# Tuning a nanobody against a Xanthomonadaceae DUF4224 protein

The starting design was a nanobody (VHH) modelled against a DUF4224 domain-containing protein from Xanthomonadaceae. Its CDR1 lay along a target helix, while CDR3 reached from that helix to a nearby strand.

Target sequence: MTTPERRQPPDPAQLRAGLTPEQRQAVETLEHFGWVLRFVRRPLFRDPIPVLFDRSGERYVVLQPDGSLDESQTLALRP

Starting nanobody: QVQLQESGGGLVQAGGSLRLSCAASGRIFSSNTMGWYRQAPGKEREFVATINPGRITNYADSVKGRFTISRDNAKNTVYLQMNSLKPEDTAVYYCAASFYLRVASSGRYVKLQEYWGQGTQVTVSS

Predicted structure:
């Protein structure tokens, strides 16, 4: 019988594990503007996909491995 | 949080020089386009100069050749060297930081955030 696994809450370094340099720089810059790295999607055998929300939680962005925005999953920018 | 603080403004005679500084609090200054804007009484705020992360500069025609923007990423500071000042340069000068990202599918850049300083007064007497 295996011991039940209890997931620890992710620490900030673990959440950022495996981000590309371009993604990491974009995340750090957005965090200075008050955005929050909320979670990172981790498809098997692919680069991670970080998701950030603005301070209000009304907008989010999804970063590609090259640090650019994923158009299909990015909130519309407010004027 | 990014905060911007301008300094170096003051009163100067026409033909004189001033150097404005804008210190940013925060670590990722080097990824931002930094800029200077100005607003004279009763007028709308106008573009003066920008410098992007690649150090490409842009200037308004009215200041080209007289003003120089530069950045020191190690100190998180952008400068505006203003030479040959004229009375029409009198204004409150504002520093701004803008963060752009490229949309992967179109290659178009979008501005996600911007921050403004509180401004510093420059007065050029004739």
């Amino acid at each position: 019988m295996t011991t039940p696994e209890r997931r620890q809450p992710p620490d900030p370094a673990q959440l950022r594990a495996g981000l590309t340099p371009e993604q990491r720089q974009a995340v750090e810059t957005l965090e200075h503007f008050g955005w929050v790295l909320r979670f990172v999607r981790r498809p098997l055998f692919r680069d991670p996909i970080p998701v950030l929300f603005d301070r209000s939680g009304e907008r989010y962005v999804v970063l590609q491995p090259d640090g650019s925005l994923d158009e299909s999953q990015t909130l519309a920018l407010r004027p | 949080q990014v905060q911007l603080q301008e300094s170096g403004g003051g009163l100067v005679q026409a033909g004189g020089s001033l150097r404005l500084s804008c210190a940013a609090s925060g670590r990722i200054f080097s990824s931002n386009t930094m800029g200077w804007y100005r607003q004279a009484p009763g007028k709308e705020r106008e573009f003066v100069a920008t410098i992007n992360p690649g150090r490409i500069t842009n200037y308004a025609d009215s200041v080209k050749g007289r003003f120089t923007i530069s950045r020191d990423n190690a100190k998180n500071t952008v400068y505006l060297q203003m030479n040959s000042l004229k009375p029409e340069d009198t204004a409150v000068y504002y520093c701004a930081a803008s963060f752009y990202l490229r949309v992967a599918s179109s290659g178009r850049y979008v501005k996600l955030q911007e921050y403004w300083g509180q401004g510093t007064q420059v007065t050029v007497s004739s």

Numbering is sequential along each chain, not an antibody scheme. Binder I28, S31, N32 and F99 covered the helix from target Q25 to F33. Binder R102 and A104 made backbone hydrogen bonds with target L69, whose other partners included binder L101 and L112. All structures and binding outcomes here are computational estimates, and none was measured.

## 1. E114->D

Binder E114, in CDR3, had no steady target contact. Shortening it to aspartate reduced predicted binding. The variant could not be placed confidently, and the contacts did not explain why.

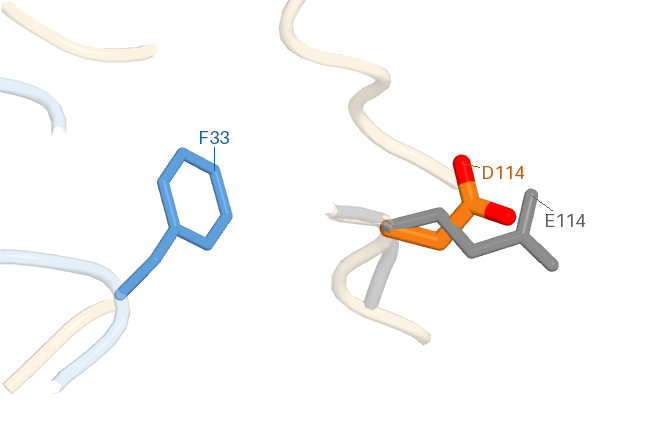
E114->D near target F33, with the old side chain gray, the new one orange and target residues blue. In every panel, a dashed line is a polar contact in that particular model; the text goes by what most predictions agree on, which may be fewer bonds.

## 2. F99->Q and R102->E

Binder F99 rested on target T29, L30 and F33, while R102 touched target S68 and formed a salt bridge with D66. Predicted affinity decreased sharply, and no reliable pose emerged. Losing the aromatic ring or putting an acid near D66 could each have been responsible.

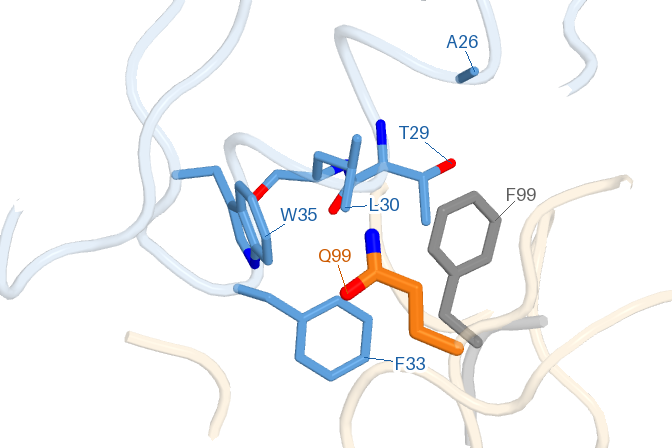
F99->Q laid onto the earlier design's pose, beside target T29, L30 and F33.

## 3. S105->G

In CDR3, S105 hydrogen-bonded to target E71. With glycine, predicted binding was essentially unchanged, so serine stayed. The E71 contact vanished, suggesting it contributed little, and binder V110 took over from L112 against target L69.

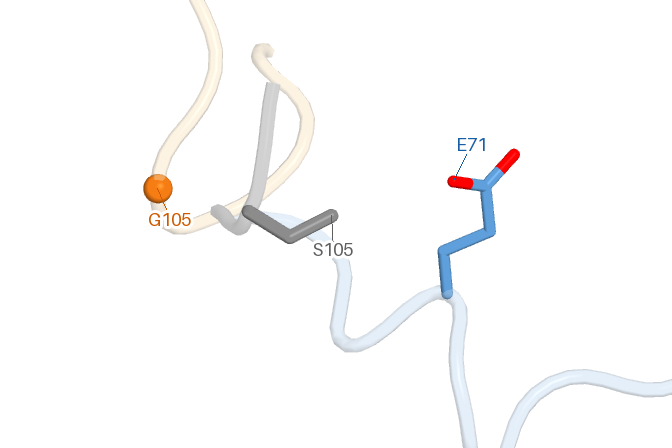
S105->G beside target E71.

## 4. Q113->G

Binder Q113, late in CDR3, lay against target F33 and W35. Removing its side chain was predicted to boost binding greatly, making this the best design so far.

Glycine only grazed F33, but neighboring L112 gained packing and a backbone hydrogen bond with target W35. Binder R27 also gained a salt bridge to target E28, while S31 lost its bond to target Q25. Less bulk or more backbone freedom probably let the loop settle against W35.

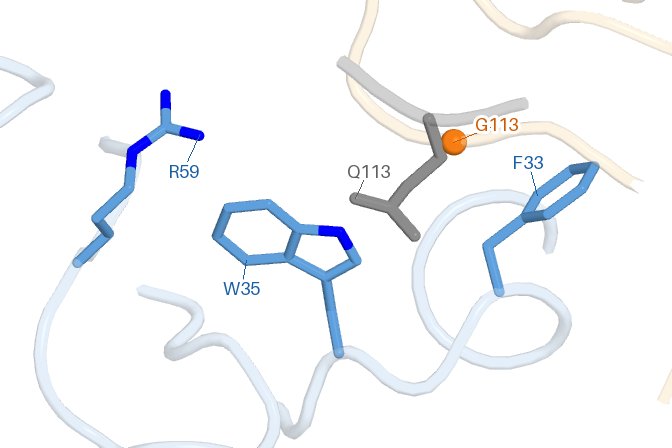
Q113->G with target F33, W35 and R59.

## 5. S31->D and F99->N

Binder S31 hydrogen-bonded to target T29, and F99 covered target T29, L30 and F33. The pair was computed to be strongly unfavorable, with no dependable pose. Asparagine may have covered that largely nonpolar patch poorly, and aspartate may have been repelled by target E28, but the effects were not separated.

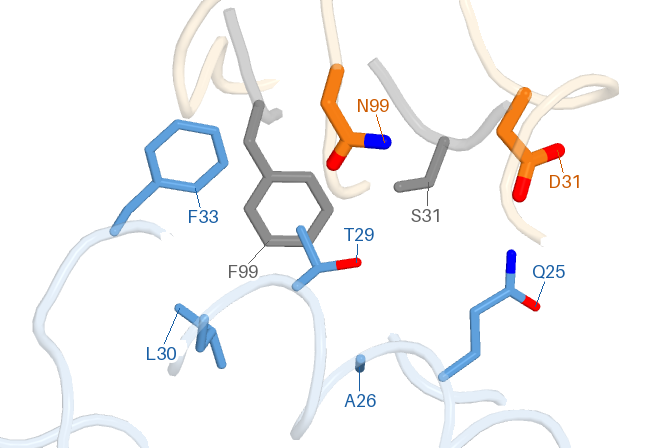
F99->N and S31->D near target Q25, T29, L30 and F33.

## 6. L101->F

CDR3 residue L101 touched target A26 and L69. Phenylalanine was expected to reduce affinity substantially. The ring reached target L30 and L63 as well, but binder V2 and I28 lost target F33, and the R27 salt bridge broke. The extra bulk seemingly gained local contact by displacing other parts of the nanobody.

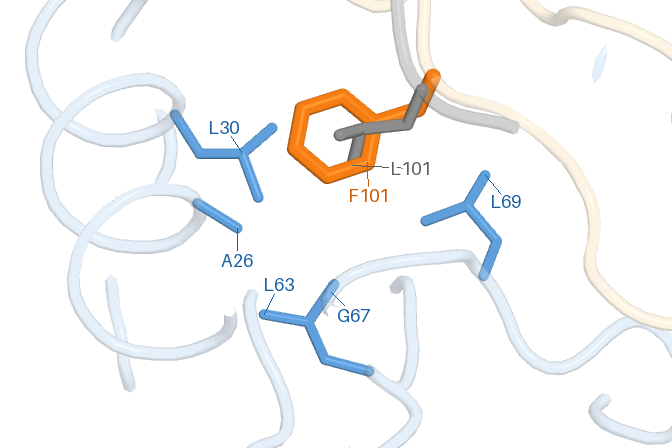
L101->F among target A26, L30, L63 and L69.

## 7. G113->M

Binder G113 only brushed target F33. Predicted affinity decreased steeply with methionine. The new side chain lay against F33, but binder L112 lost both interactions with target W35. As with glutamine, a long side chain here apparently kept its neighbor from seating.

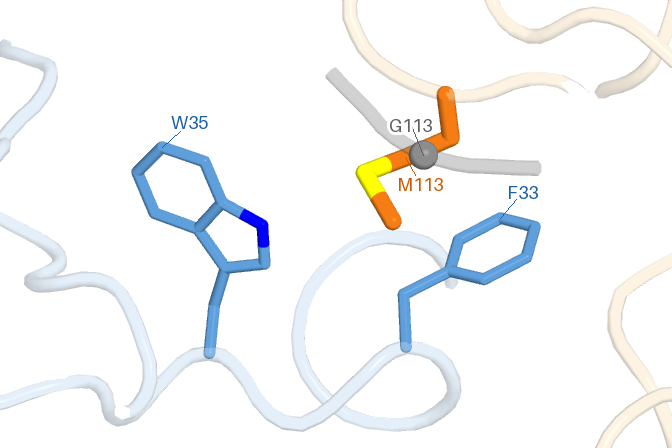
G113->M beside target F33 and W35.

## 8. I28->S

In CDR1, I28 sat against target T29, H32 and F33. Serine was predicted to diminish binding severely, and the complex could not be modelled with confidence. A small polar group probably could not replace isoleucine's hydrophobic contact with the helix.

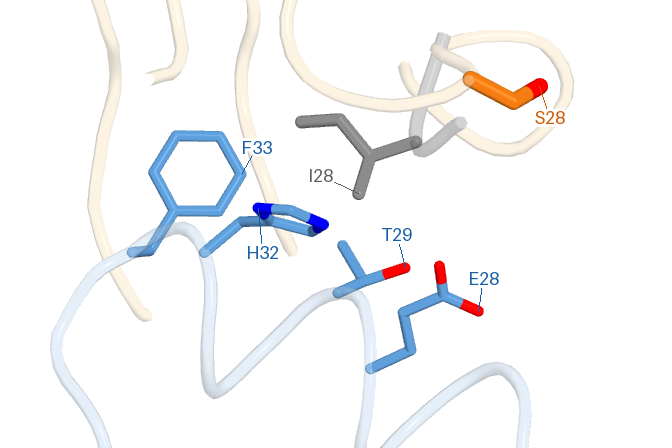
I28->S laid onto the earlier design's pose, with target E28, T29, H32 and F33.

## 9. I28->L and E114->D

Binder I28 contacted target T29, H32 and F33, whereas E114 only skimmed F33. Together, the changes greatly reduced predicted binding.

Leucine shifted to target Q25 and T29, and D114 stayed marginal. Binder V2 and N32 lost target F33 and S31 lost its hydrogen bond, although CDR3 gained some packing. Isoleucine's branching may have suited the helix better, but E114->D had been unfavorable alone and could share the blame.

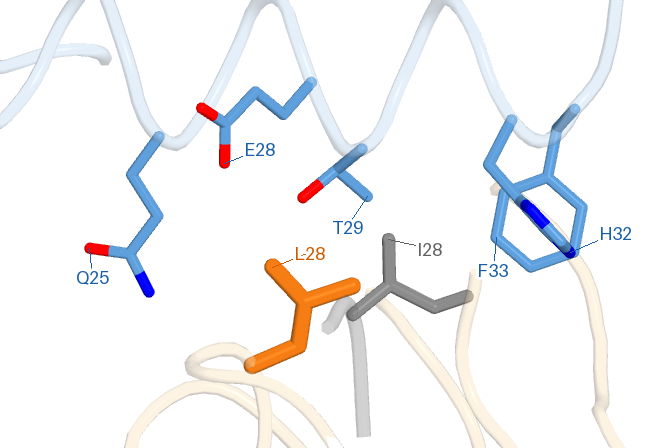
I28->L along target Q25, T29, H32 and F33.

## 10. V103->I

Binder V103, in CDR3, lay on target L69 and E71. Adding one carbon was computed to be unfavorable. Isoleucine made only glancing contact with both, and despite gains elsewhere, packing was lost between binder I28 and target F33 and between binder L112 and target W35. Valine may have fitted this stretch more easily.

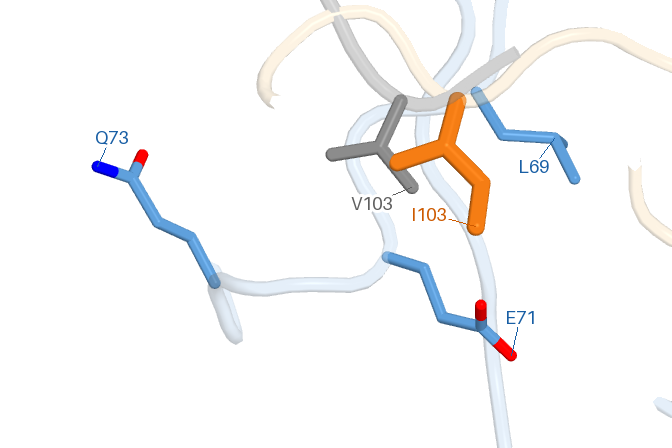
V103->I near target L69, E71 and Q73.

## 11. L112->I

Binder L112 nestled among target L30, W35 and L69, with its backbone bonded to W35. Its isomer was expected to reduce affinity markedly. Isoleucine touched target L30 and F33 but lost W35 and L69, and three other binder residues came off F33. Branching next to the backbone likely suited this site poorly, despite similar hydrophobicity.

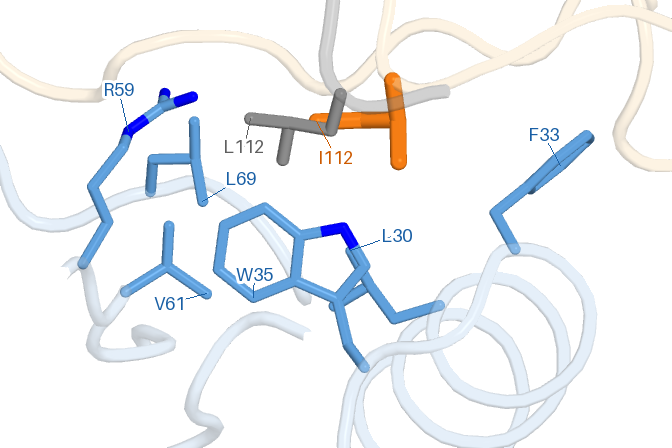
L112->I with target L30, F33, W35 and L69.

## 12. N32->L

CDR1 residue N32 leaned on target F33. Predicted affinity increased with leucine, and the change joined G113 in the best design so far.

Leucine kept the F33 contact, plausibly as a better partner for the ring than a polar amide. Binder Y115 gained a hydrogen bond to the backbone of target H32, and binder S31 switched its bond from target T29 to Q25, though I28 and R102 each lost some packing.

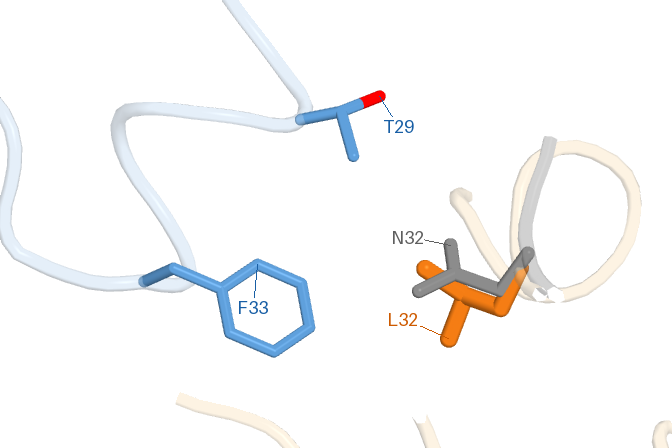
N32->L beside target T29 and F33.

## 13. A104->Y

Binder A104 paired its backbone with that of target L69. Tyrosine left predicted binding about the same and was not kept. It preserved the bond and added contact with target Q64, suggesting that the main chain mattered most here.

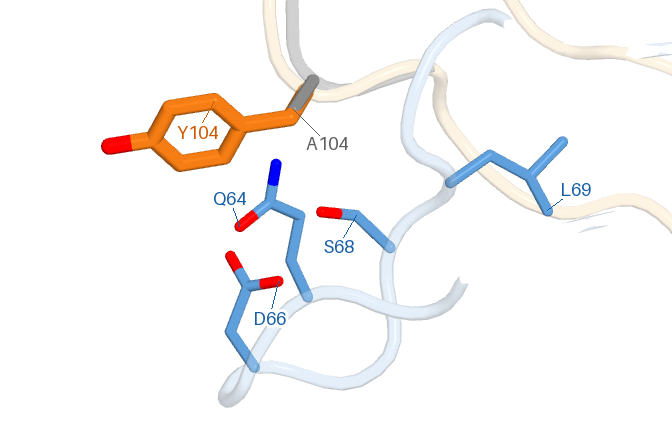
A104->Y near target Q64, D66, S68 and L69.

## 14. F99->W and V103->I

Binder F99 met target T29, L30 and F33, and V103 met target L69 and E71. Enlarging both was predicted to diminish binding greatly.

Both kept their partners and tryptophan added target A26, but binder S31 lost its bond to target Q25 and L112 its packing with target W35. V103->I alone had cost less in an earlier design, so the larger ring probably added to the penalty.

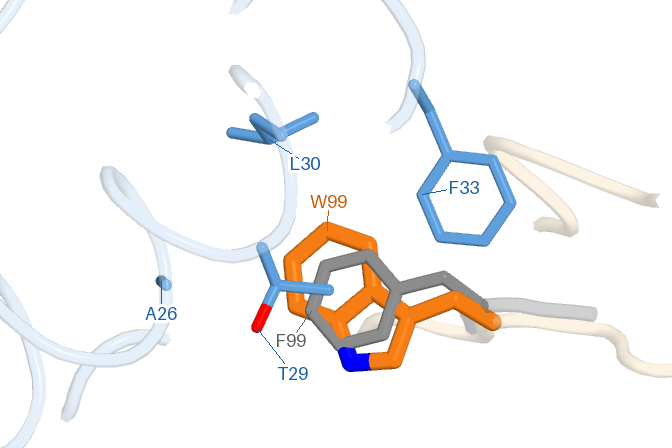
F99->W against target A26, T29, L30 and F33.

## 15. R27->H

In CDR1, R27 formed a salt bridge with target E28. Histidine was computed to be roughly neutral, and arginine remained. A hydrogen bond to E28 replaced the salt bridge and may have compensated for it.

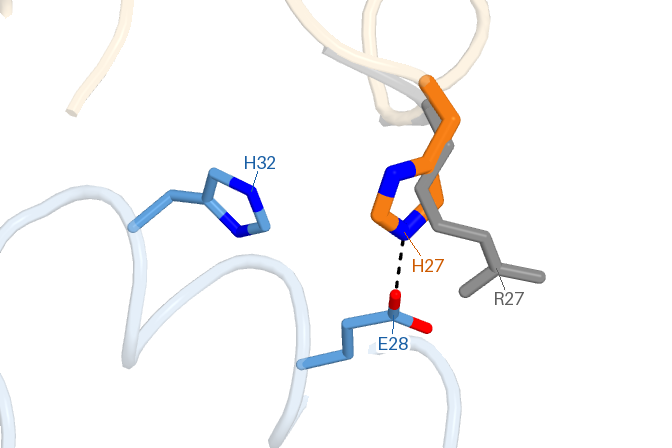
R27->H with target E28 and H32.

## 16. S98->F and R102->Y

Binder S98 scarcely reached target F33, while R102 paired with target D66 and the L69 backbone. Predicted binding was reduced.

F98 found no steady partner. Y102 kept the backbone bond and touched target S68, but the salt bridge disappeared, as did binder A104's bond to target L69. Those losses could explain the result, though neither change was tested alone.

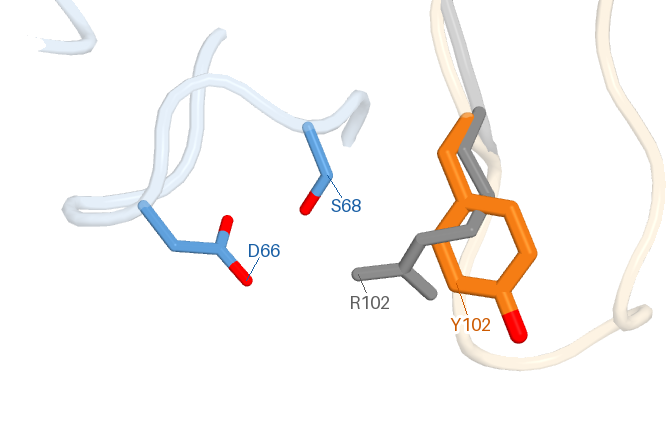
R102->Y beside target D66 and S68.

## 17. G54->S

Binder G54, in CDR2, made no lasting contact with the target. Predicted affinity held about level with serine, which was not carried forward. It made no steady contact either, consistent with a position outside the interface.

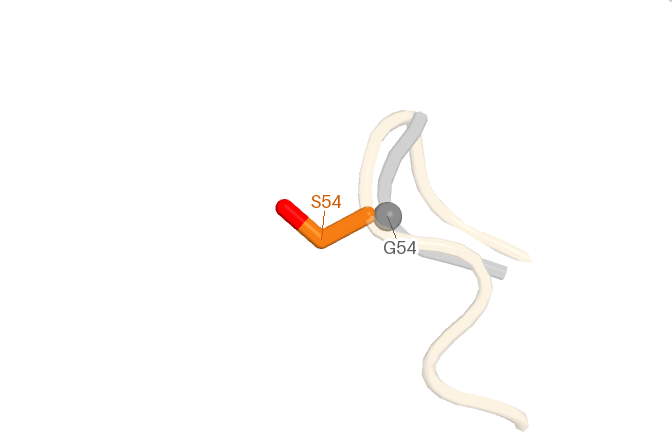
G54->S, with no target residue close enough to draw.

## 18. S31->R and L112->M

Binder S31 hydrogen-bonded to target Q25, and L112 sat among target L30, W35 and L69. The pair was expected to enhance affinity and gave the best design so far.

Arginine lay along target Q25 and T29, bonding to the Q25 backbone and to T29, and formed a salt bridge with target E28. Methionine retained leucine's contacts and added target V61, while binder L101 gained target L30. Both charge pairing and a flexible hydrophobic chain may have helped, but neither change can be credited alone.

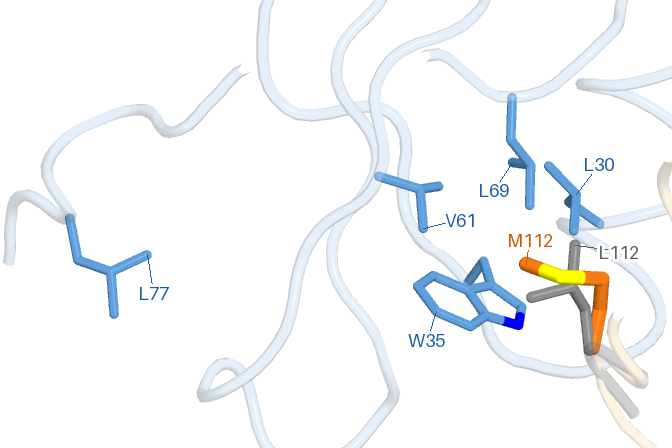
L112->M among target L30, W35, V61 and L69.

## 19. R31->H and L32->S

Binder R31 engaged target Q25, E28 and T29, and L32 rested on target F33. This variant was computed to be unfavorable and was set aside. Histidine reached only Q25, and serine hardly met F33. The lost salt bridge and thinner hydrophobic cover may both have contributed.

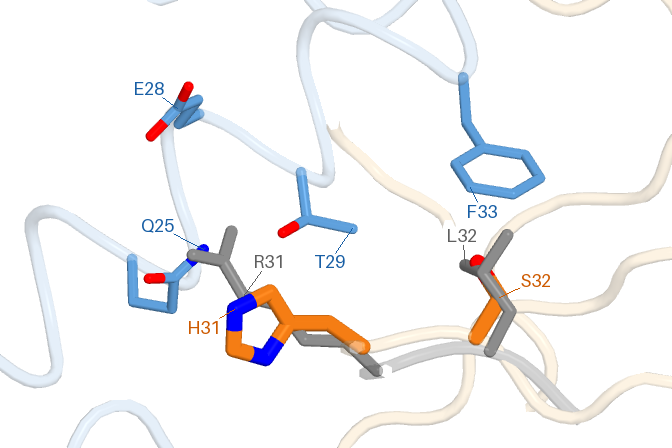
R31->H and L32->S near target Q25, E28, T29 and F33.

## What this target wants from a binder

The best design overall was variant 18, carrying S31->R, N32->L, L112->M and Q113->G. Its predicted binding was greatly improved over the start, and its interface was modelled with confidence.

Final nanobody: QVQLQESGGGLVQAGGSLRLSCAASGRIFSRLTMGWYRQAPGKEREFVATINPGRITNYADSVKGRFTISRDNAKNTVYLQMNSLKPEDTAVYYCAASFYLRVASSGRYVKMGEYWGQGTQVTVSS

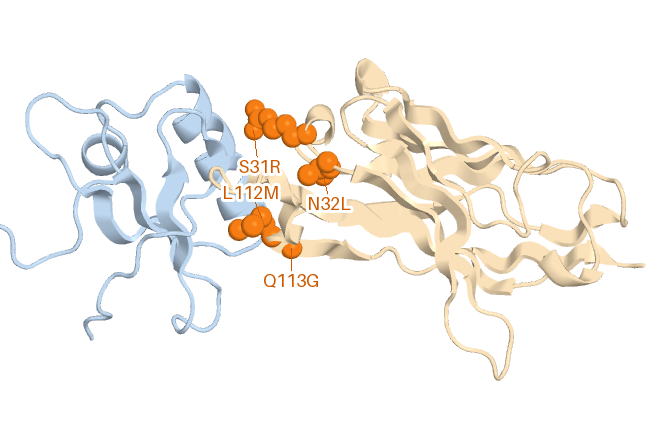
The final complex, with the target pale blue, the binder pale orange and side chains that differ from the start as orange spheres.

Along the target helix, the predictions favored hydrophobic residues of the right shape: binder I28, L32 and F99, with L101 bridging to target L69. They also favored a long, positive R31 near target E28, although the evidence for positions 31 and 99 came only from paired changes.

Along the target strand, the preferred arrangement kept backbone bonds from binder 102 and 104 to target L69, a compact V103, and R102 facing target D66. The clearest predicted gain came from glycine at binder 113, which apparently let leucine or methionine at 112 engage target W35.

Binder positions 27, 54, 104 and 105 tolerated the one change tried at each. The predictions argued against small polar residues at the hydrophobic contacts, extra bulk at 101, 103, 113 and probably 99, isoleucine at 112, and aspartate at 114. A side chain that touched more of the target was often still computed to be unfavorable when other binder residues lost their contacts.